Sixteen Helical Contacts and a Nanobody: Notes on Binding a Sigma-70 Region 2 Domain

The target is an RNA polymerase sigma-70 region 2 domain-containing protein from a Clostridiaceae bacterium. Proteins of this family help RNA polymerase recognise promoters.

Target sequence: MNEREGQLLKMARNGNVKAFEELTAPHQRIVYNYLLLNCADEYEACRLSQDVFVRVFEMLISDAVDGDLFTCIYRTADEVRRQKAGASRMIS

The binder is a nanobody, a single antibody domain that reaches its target mainly through three loops, CDR1 to CDR3.

Starting sequence: QVQLQESGGGLVQAGGSLRLSCAASGSLSFLRLVGWYRQAPGKQREFVAISGFFFTTYAGSVKGRFTISRDNAKNTVYLQMNSLEPEDTAVYYCNVERLDKSYWGQGTQVTVSA

In silico complex, binder last:
Amino acid sequence: MNEREGQLLKMARNGNVKAFEELTAPHQRIVYNYLLLNCADEYEACRLSQDVFVRVFEMLISDAVDGDLFTCIYRTADEVRRQKAGASRMIS
Amino acid sequence: QVQLQESGGGLVQAGGSLRLSCAASGSLSFLRLVGWYRQAPGKQREFVAISGFFFTTYAGSVKGRFTISRDNAKNTVYLQMNSLEPEDTAVYYCNVERLDKSYWGQGTQVTVSA
């Protein structure tokens, strides 16, 4: 993690949403595309992707991120994907 | 805790334009998913546009004609509606969402005459 990323992380941990947005920007499209594979349309993928980053931000400001932030992002995306698959099987 | 108030609706001829505004009583940020939905008489409320972190998506029927935007400094969400058609006639609702918390405005009527 370079010096700029370290400063953005410190700001984001203190609740700075713009710092969090800038820090996570390289990962946002990757998460969206990952989730889109399991979604009916872009509307659903957009909503689930938003949910991933909100969950990660909430964990970050609550000092609940265990280990690397970027690993936490992808783990959370996979959790959201799995919850969607489970919810689909519970219908009918 | 977020109160939303829409404005800018009205009567317009087909082919015309309207700009809807939605004033929020609380702080807007990219953590809040903002959106516009509409409901025509006898139909279910349908998604029109949503905007979040880095992406915006539109219902197929409005893509290319409508543009959602927001000004977080003014806590305001906009919907620019161009090339309006009679089928766009509906009550338009502003929505702000974070996780499972969703807030709605009272709606503003848009009527597009032939």

Residues are numbered sequentially along each chain. Structures and binding outcomes alike are computed by models, not measured, so whether any of these sequences really binds is unknown.

The starting design sits on helices of the target. From CDR1, binder Leu31 packs against target Val17, Val54 and Phe57, while Phe30 makes a backbone hydrogen bond to target Gln50. From CDR2, binder Phe53, Phe54 and Phe55 spread over target Phe20, Gln28, Tyr32, Cys46 and Phe53. CDR3 adds charge: binder Glu97 pairs with target Arg47, and binder Arg98 with target Glu58. Framework residues Tyr37 and Phe47 both meet target Tyr43. The surface is therefore mostly greasy, with charged residues among the nonpolar ones.

Each step below mutates the parent sequence, meaning the best design so far. Try to guess each outcome from the old contacts before reading on.

Step 1. The mutations are Phe54→Trp + Glu97→Asp. In the parent sequence, Phe54 in CDR2 packs on target Gln28, and Glu97 in CDR3 forms a salt bridge with target Arg47. The double mutant is expected to be a much weaker binder, so the parent sequence stays as it was. The model settles on no reliable placement, so the new contacts are unknown. Perhaps the larger Trp ring is hard to accommodate, but the pair cannot be separated.

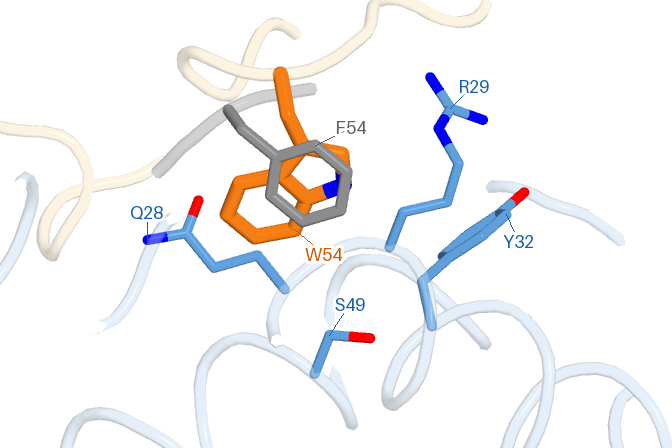
Close-up of Phe54→Trp, with the old side chain in gray, the new one in orange, and target Gln28, Arg29, Tyr32 and Ser49 in blue. Each close-up shows one of several predicted models, with close polar atoms joined by dashes; the discussion ignores those that don't recur across predictions.

Step 2. Next come Leu31→Lys + Ile50→Tyr. Leu31 in CDR1 packs on target Val17, Val54 and Phe57 and makes a backbone hydrogen bond to Gln50; Ile50 in CDR2 packs on target Tyr43 and Cys46. The pair is predicted to be strongly harmful, and the parent sequence is kept. Again no dependable interface emerges. A likely contributor is the charge of Lys, which suits a nonpolar patch poorly.

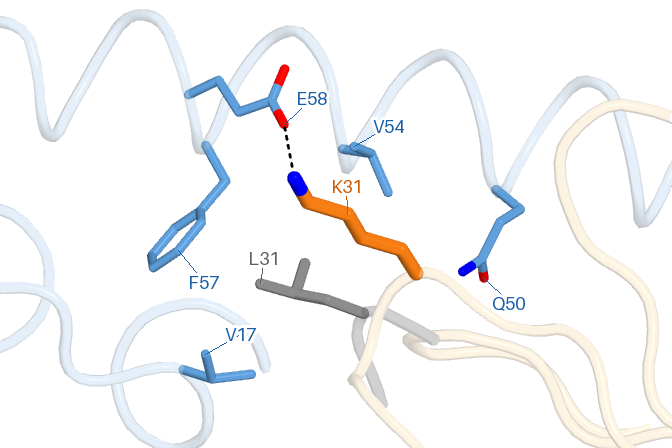
Close-up of Leu31→Lys, with target Val17, Gln50, Val54, Phe57 and Glu58.

Step 3. Leu31 changes again, now as Leu31→Met + Phe53→Lys. Binder Phe53, in CDR2, packs on target Phe20, Gln28 and Phe53 and makes a backbone hydrogen bond to Gln50. Predicted binding is far weaker, and neither mutation is carried forward. The modelled position is too uncertain to read contacts from. One plausible reason is that Lys places a charge where an aromatic ring met other greasy groups; the share due to Met31 is unknown.

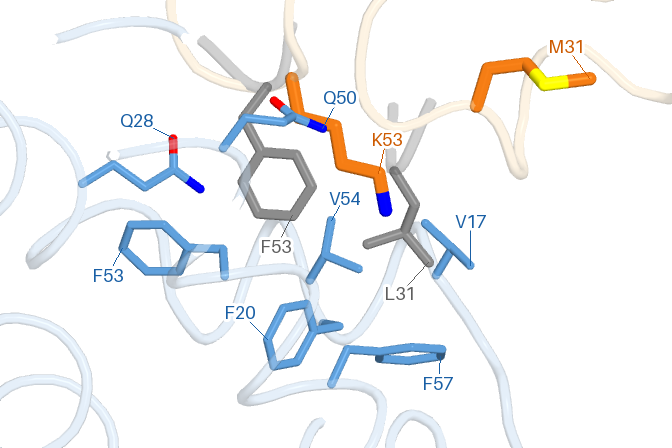
Close-up of Phe53→Lys and Leu31→Met, laid onto the earlier design's pose, with target Val17, Phe20, Gln28, Gln50, Phe53, Val54 and Phe57.

Step 4. Two neighbours in CDR2 change: Phe53→Asp + Phe54→Glu. The old rings cover target Phe20, Gln28 and Phe53, with Phe53 also holding its backbone hydrogen bond to Gln50. This is a much poorer predicted binder than the parent sequence, which remains in place. No trustworthy pose is available for the mutant. The inference is that two negative charges replace nonpolar surface that the site favors.

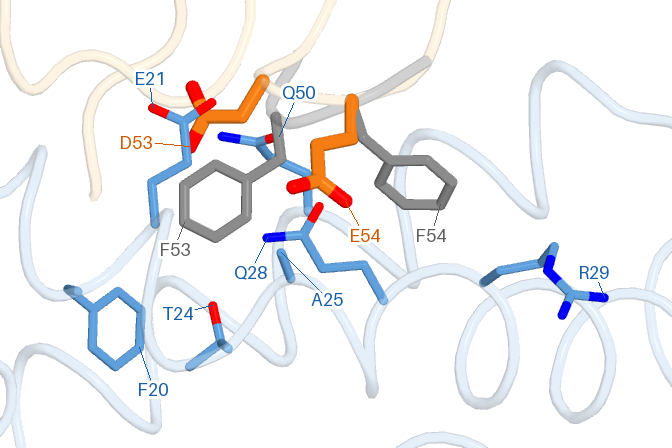
Close-up of Phe53→Asp and Phe54→Glu, laid onto the earlier design's pose, with target Phe20, Glu21, Thr24, Ala25, Gln28, Arg29 and Gln50.

Step 5. The mutations are Phe55→Ile + Thr57→Val, both in CDR2. Phe55 packs on target Tyr32 and Cys46, and Thr57 packs on Cys46. Together they are predicted to be helpful, and both are carried forward into a new parent sequence. Ile55 keeps the contacts of Phe55, Val57 adds target Glu42 to Cys46, and binder Arg98 now also packs on Val54. Val is less polar than Thr, which may suit the contact with Cys46, though the pair shares any credit.

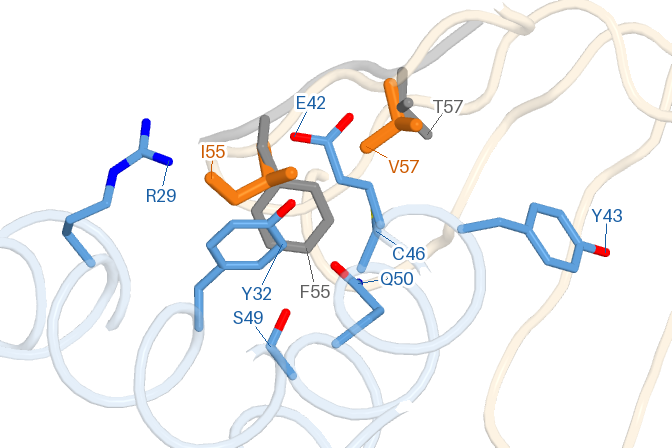
Close-up of Phe55→Ile and Thr57→Val, with target Arg29, Tyr32, Glu42, Tyr43, Cys46, Ser49 and Gln50.

Step 6. Gly52→Leu + Glu97→Arg joins a CDR2 change to a charge reversal in CDR3. Gly52 only grazes target Gln50; Glu97 pairs with Arg47 but also lies near the like-charged Asp51. The result is predicted to be neutral, about level with the parent sequence, which is retained. Leu52 packs on target Cys46, Ser49 and Gln50. Arg97 packs on Arg47 despite the matching charge and gains a backbone hydrogen bond to Gln50, while Phe30 loses its own. Phe30 now packs on Val17, Phe20 and Glu21, as binder Phe53 lets go of the last two. Gains and losses may simply offset each other.

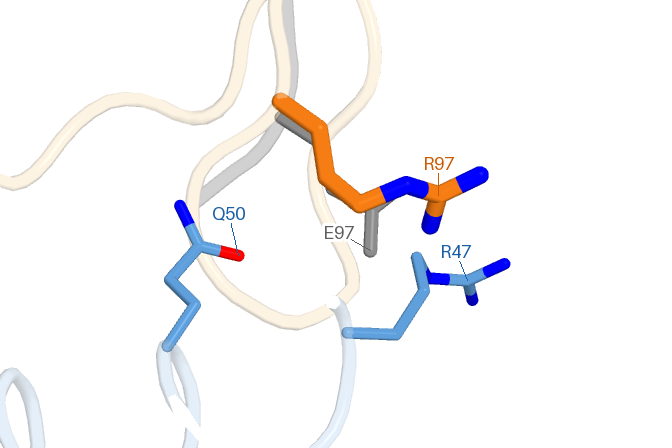
Close-up of Glu97→Arg, with target Arg47 and Gln50.

Step 7. Two side chains are trimmed: Leu31→Val + Ile55→Val. Leu31 covers target Val17, Val54 and Phe57, and Ile55 covers Tyr32 and Cys46. The mutant is expected to bind much more weakly, so the parent sequence stands. Val55 keeps both contacts, but Val31 has no lasting contact with the target. Nearby, Phe30 loses its backbone hydrogen bond to Gln50, Phe53 leaves Phe20, and Arg98 leaves Val54. The shorter side chain at 31 probably fills the greasy patch less well.

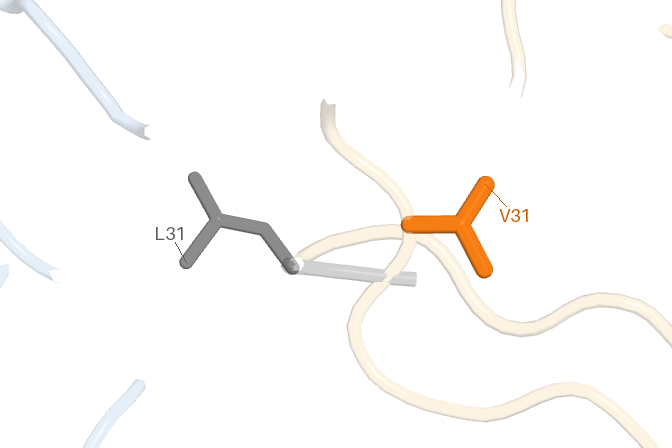
Close-up of Leu31→Val, with the old binder laid onto the new pose and no target residue close enough to be drawn.

Step 8. In CDR3, the mutations are Arg98→Tyr + Leu99→Gly. Arg98 packs on target Val54 and forms a salt bridge with Glu58, and Leu99 packs on Val54. Predicted binding is stronger, and both changes enter the parent sequence. Tyr98 packs on Val54 and Glu58 and hydrogen-bonds to Glu58; Gly99 hardly meets the target. Phe30 gains packing on Val17, Phe20 and Glu21, while binder Phe53 gives up the last two. Tyr may suit this mixed spot because it is both aromatic and polar, but Gly99 could matter as well.

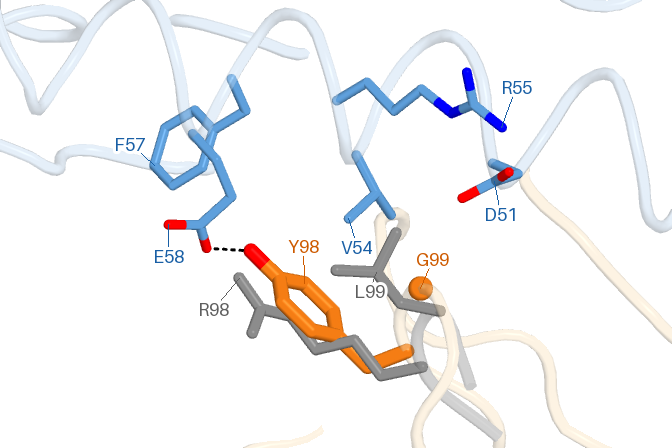
Close-up of Arg98→Tyr and Leu99→Gly, with target Asp51, Val54, Arg55, Phe57 and Glu58.

Step 9. Back in CDR1, Ser29→Asn + Arg32→Tyr are tried. Ser29 packs on target Val17, and Arg32 makes only marginal contact with Gln50. The double mutant is a better predicted binder, and both mutations are carried forward. Yet Asn29 still packs on Val17 and Tyr32 still only skims Gln50. The listed contacts do not explain the gain.

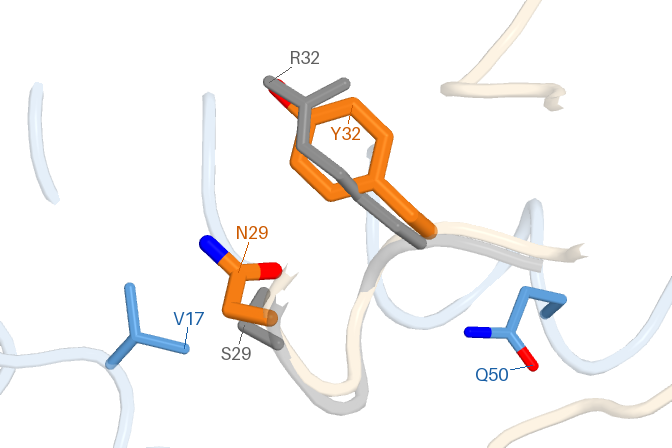
Close-up of Ser29→Asn and Arg32→Tyr, with target Val17 and Gln50.

Step 10. The mutations are Leu33→Met + Gly99→Ser. Leu33 in CDR1 packs on target Arg47 and Gln50, and Gly99 sits at the edge of Asp51 and Val54. The pair is predicted to be damaging, and the parent sequence does not change. Met33 even adds Cys46 to its contacts, while Ser99 keeps only a faint one with Val54. Nothing in these contacts accounts clearly for the loss.

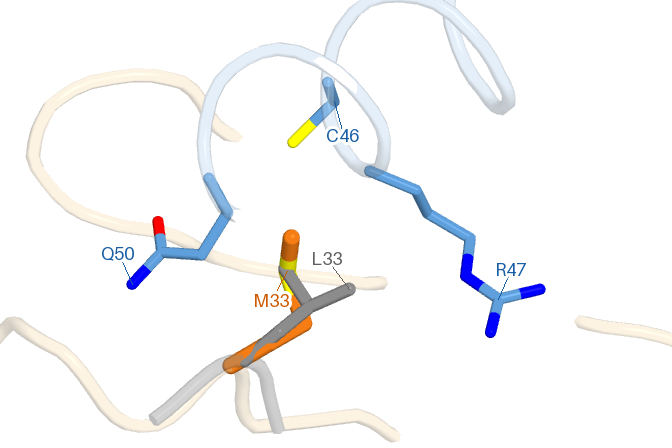
Close-up of Leu33→Met, with target Cys46, Arg47 and Gln50.

Step 11. Tyr32→Trp + Phe53→Ser follows. Tyr32 lies lightly against target Gln50; binder Phe53 packs on target Gln28, Ser49, Gln50 and Phe53 and makes a backbone hydrogen bond to Gln50. The change is predicted to be tolerated, with no clear shift in binding, and the parent sequence is kept. Trp32 touches Gln50 as lightly as before. Ser53 loses the packing but keeps the backbone hydrogen bond and gains another to Gln28, which may offset the loss.

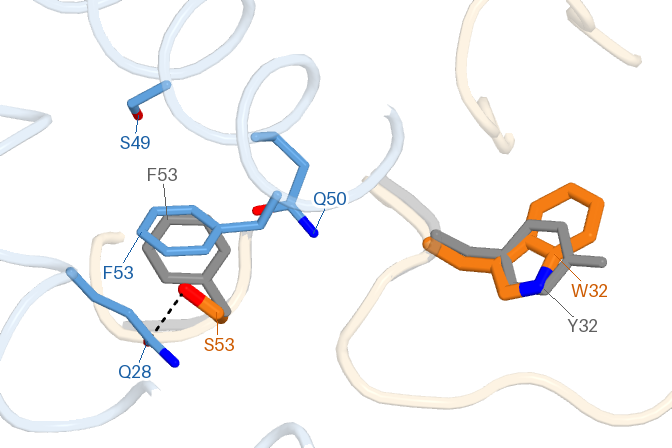
Close-up of Phe53→Ser and Tyr32→Trp, with target Gln28, Ser49, Gln50 and Phe53.

Step 12. Asn29→Leu + Phe30→Ala alters adjacent CDR1 positions. Asn29 packs on target Val17; Phe30 packs on Val17, Phe20 and Glu21 and makes a backbone hydrogen bond to Gln50. The mutant is expected to be a weaker binder, and neither change is kept. Leu29 has no stable contact and Ala30 only light ones. Leu31 loses target Phe53 and Val54, while binder Phe53 trades Ser49 for Phe20 and Glu21. Ala is probably too small to replace the Phe ring.

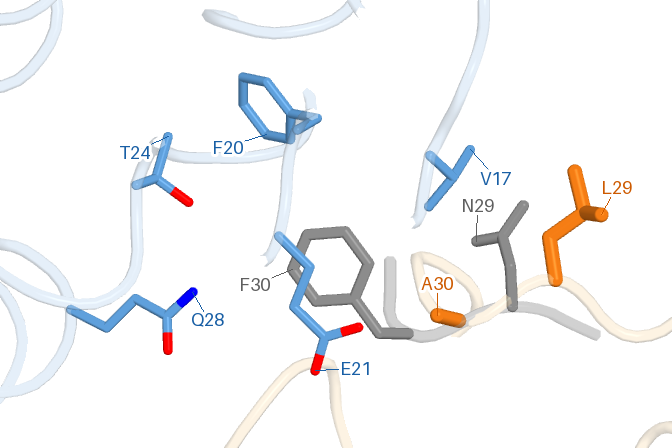
Close-up of Phe30→Ala and Asn29→Leu, with target Val17, Phe20, Glu21, Thr24 and Gln28.

Step 13. The mutations are Ile55→Met + Glu97→Ala. Ile55 packs on target Tyr32 and Cys46, and Glu97 holds its salt bridge with Arg47. Predicted binding is essentially unchanged, so the parent sequence remains. Met55 keeps both contacts, whereas Ala97 has none that lasts. The salt bridge may therefore add little overall, unless Met55 makes up for its loss.

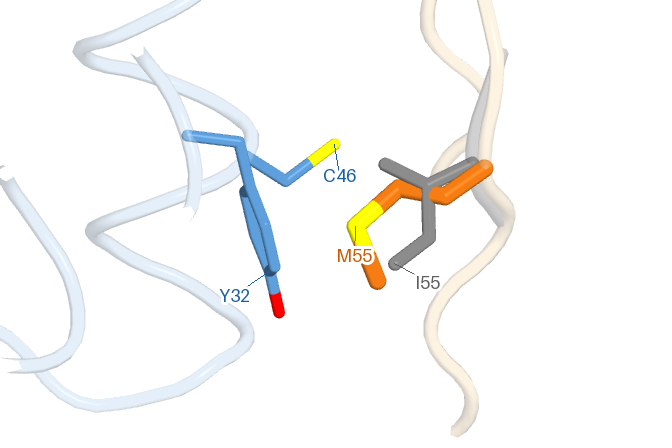
Close-up of Ile55→Met, with target Tyr32 and Cys46.

Step 14. Phe30→Tyr + Gly99→Arg adds polarity in CDR1 and charge in CDR3. Phe30 has the packing and backbone hydrogen bond described in step 12; Gly99 barely reaches target Asp51 and Val54. This is a poorer predicted binder, and the parent sequence is retained. Arg99 forms salt bridges with Asp51 and Glu58 and packs on Val54 and Glu58, but lies near like-charged Arg55. Tyr30 keeps only the backbone hydrogen bond, and Leu31 loses target Phe20 and Phe53. Binder Phe53 gains Phe20 and Glu21 but loses Ser49. The new salt bridges apparently do not repay the lost greasy packing.

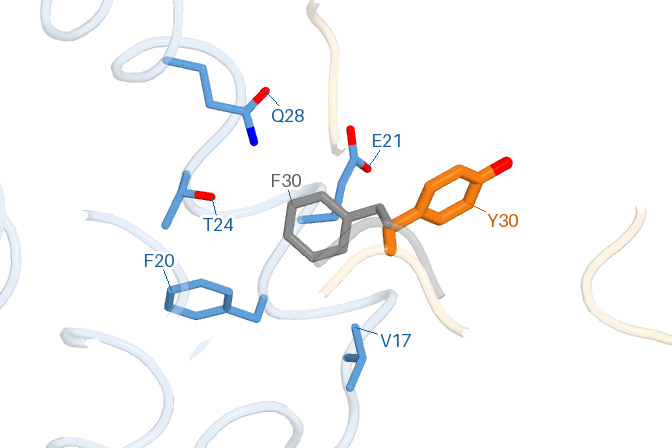
Close-up of Phe30→Tyr, with target Val17, Phe20, Glu21, Thr24 and Gln28.

Step 15. Now Phe54→Glu + Tyr98→Arg. Phe54 packs on target Gln28, Arg29 and Tyr32; Tyr98 packs on Val54 and Glu58 and hydrogen-bonds to Glu58. The pair is predicted to be severely damaging, and neither mutation is carried forward. Glu54 keeps only Gln28, and Arg98 only Val54. Phe30 and Phe53 both lose their backbone hydrogen bonds to Gln50, and Phe53 leaves Ser49. Leu33 gains Cys46, and Glu97 gains a backbone hydrogen bond to Gln50. Swapping an aromatic ring for a charge at 54 likely costs packing, though Arg98 may share the blame.

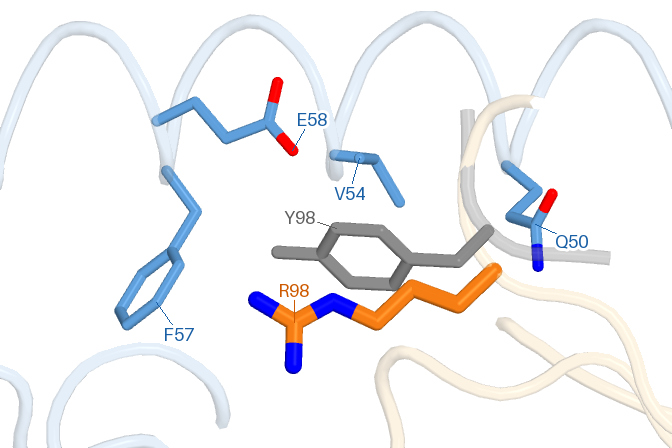
Close-up of Tyr98→Arg, with target Gln50, Val54, Phe57 and Glu58.

Step 16. Tyr98→His + Gly99→Glu changes the same stretch of CDR3. Tyr98 has the contacts given in step 15, and Gly99 lies just within reach of target Asp51 and Val54. The double mutant is expected to be a far weaker binder, and the parent sequence stays. His98 has no steady contact, and Glu99 comes close to Glu58. Phe30 loses Phe20, Leu31 loses target Phe53, and binder Phe53 swaps Ser49 for Glu21, while Phe54 gains Ser49 and target Phe53. Repulsion between the two Glu side chains is a reasonable suspect.

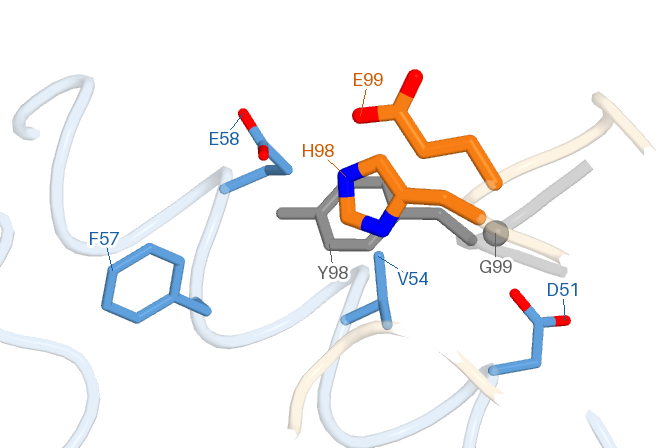
Close-up of Tyr98→His and Gly99→Glu, with target Asp51, Val54, Phe57 and Glu58.

The best design overall is the parent sequence left by step 9. It carries Ser29→Asn + Arg32→Tyr + Phe55→Ile + Thr57→Val + Arg98→Tyr + Leu99→Gly, and it is predicted to bind far more strongly than the starting design.

Final sequence: QVQLQESGGGLVQAGGSLRLSCAASGSLNFLYLVGWYRQAPGKQREFVAISGFFITVYAGSVKGRFTISRDNAKNTVYLQMNSLEPEDTAVYYCNVEYGDKSYWGQGTQVTVSA

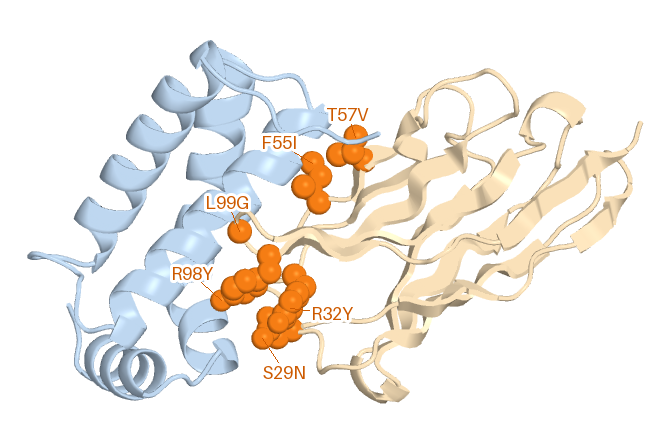
The whole final complex, with the target in pale blue, the binder in pale orange, and the side chains that differ from the start as orange spheres.

What does this target want from a binder? The predictions favor a greasy core from CDR1 and CDR2. Leu31 is the clearest case: Lys, Met and Val there all appear in much weaker pairs, and the Val variant loses its contact. Phe30 also looks valuable, since Ala and Tyr each lose packing in weaker pairs. At 54, an aromatic Phe is favored over Trp or Glu. Position 53 seems to dislike charge but may accept a small polar Ser. Positions 55 and 57 suit medium-sized nonpolar side chains, with Met also tolerated at 55. Leu33 and Ile50 are best left alone, on the evidence of one pair each.

In CDR3, Tyr98 is favored for combining ring packing with a hydrogen bond to target Glu58. Gly99 is the safest neighbour, as Ser, Arg and Glu all appear in weaker pairs. The salt bridge from Glu97 seems dispensable, since Ala and Arg are roughly neutral in their pairs. Asn29 and Tyr32 are favored too, for reasons the contacts do not show. Above all, avoid putting charge on the greasy patches, and do not count on new salt bridges to repay lost packing. Because every step changes two residues, each of these lessons remains provisional.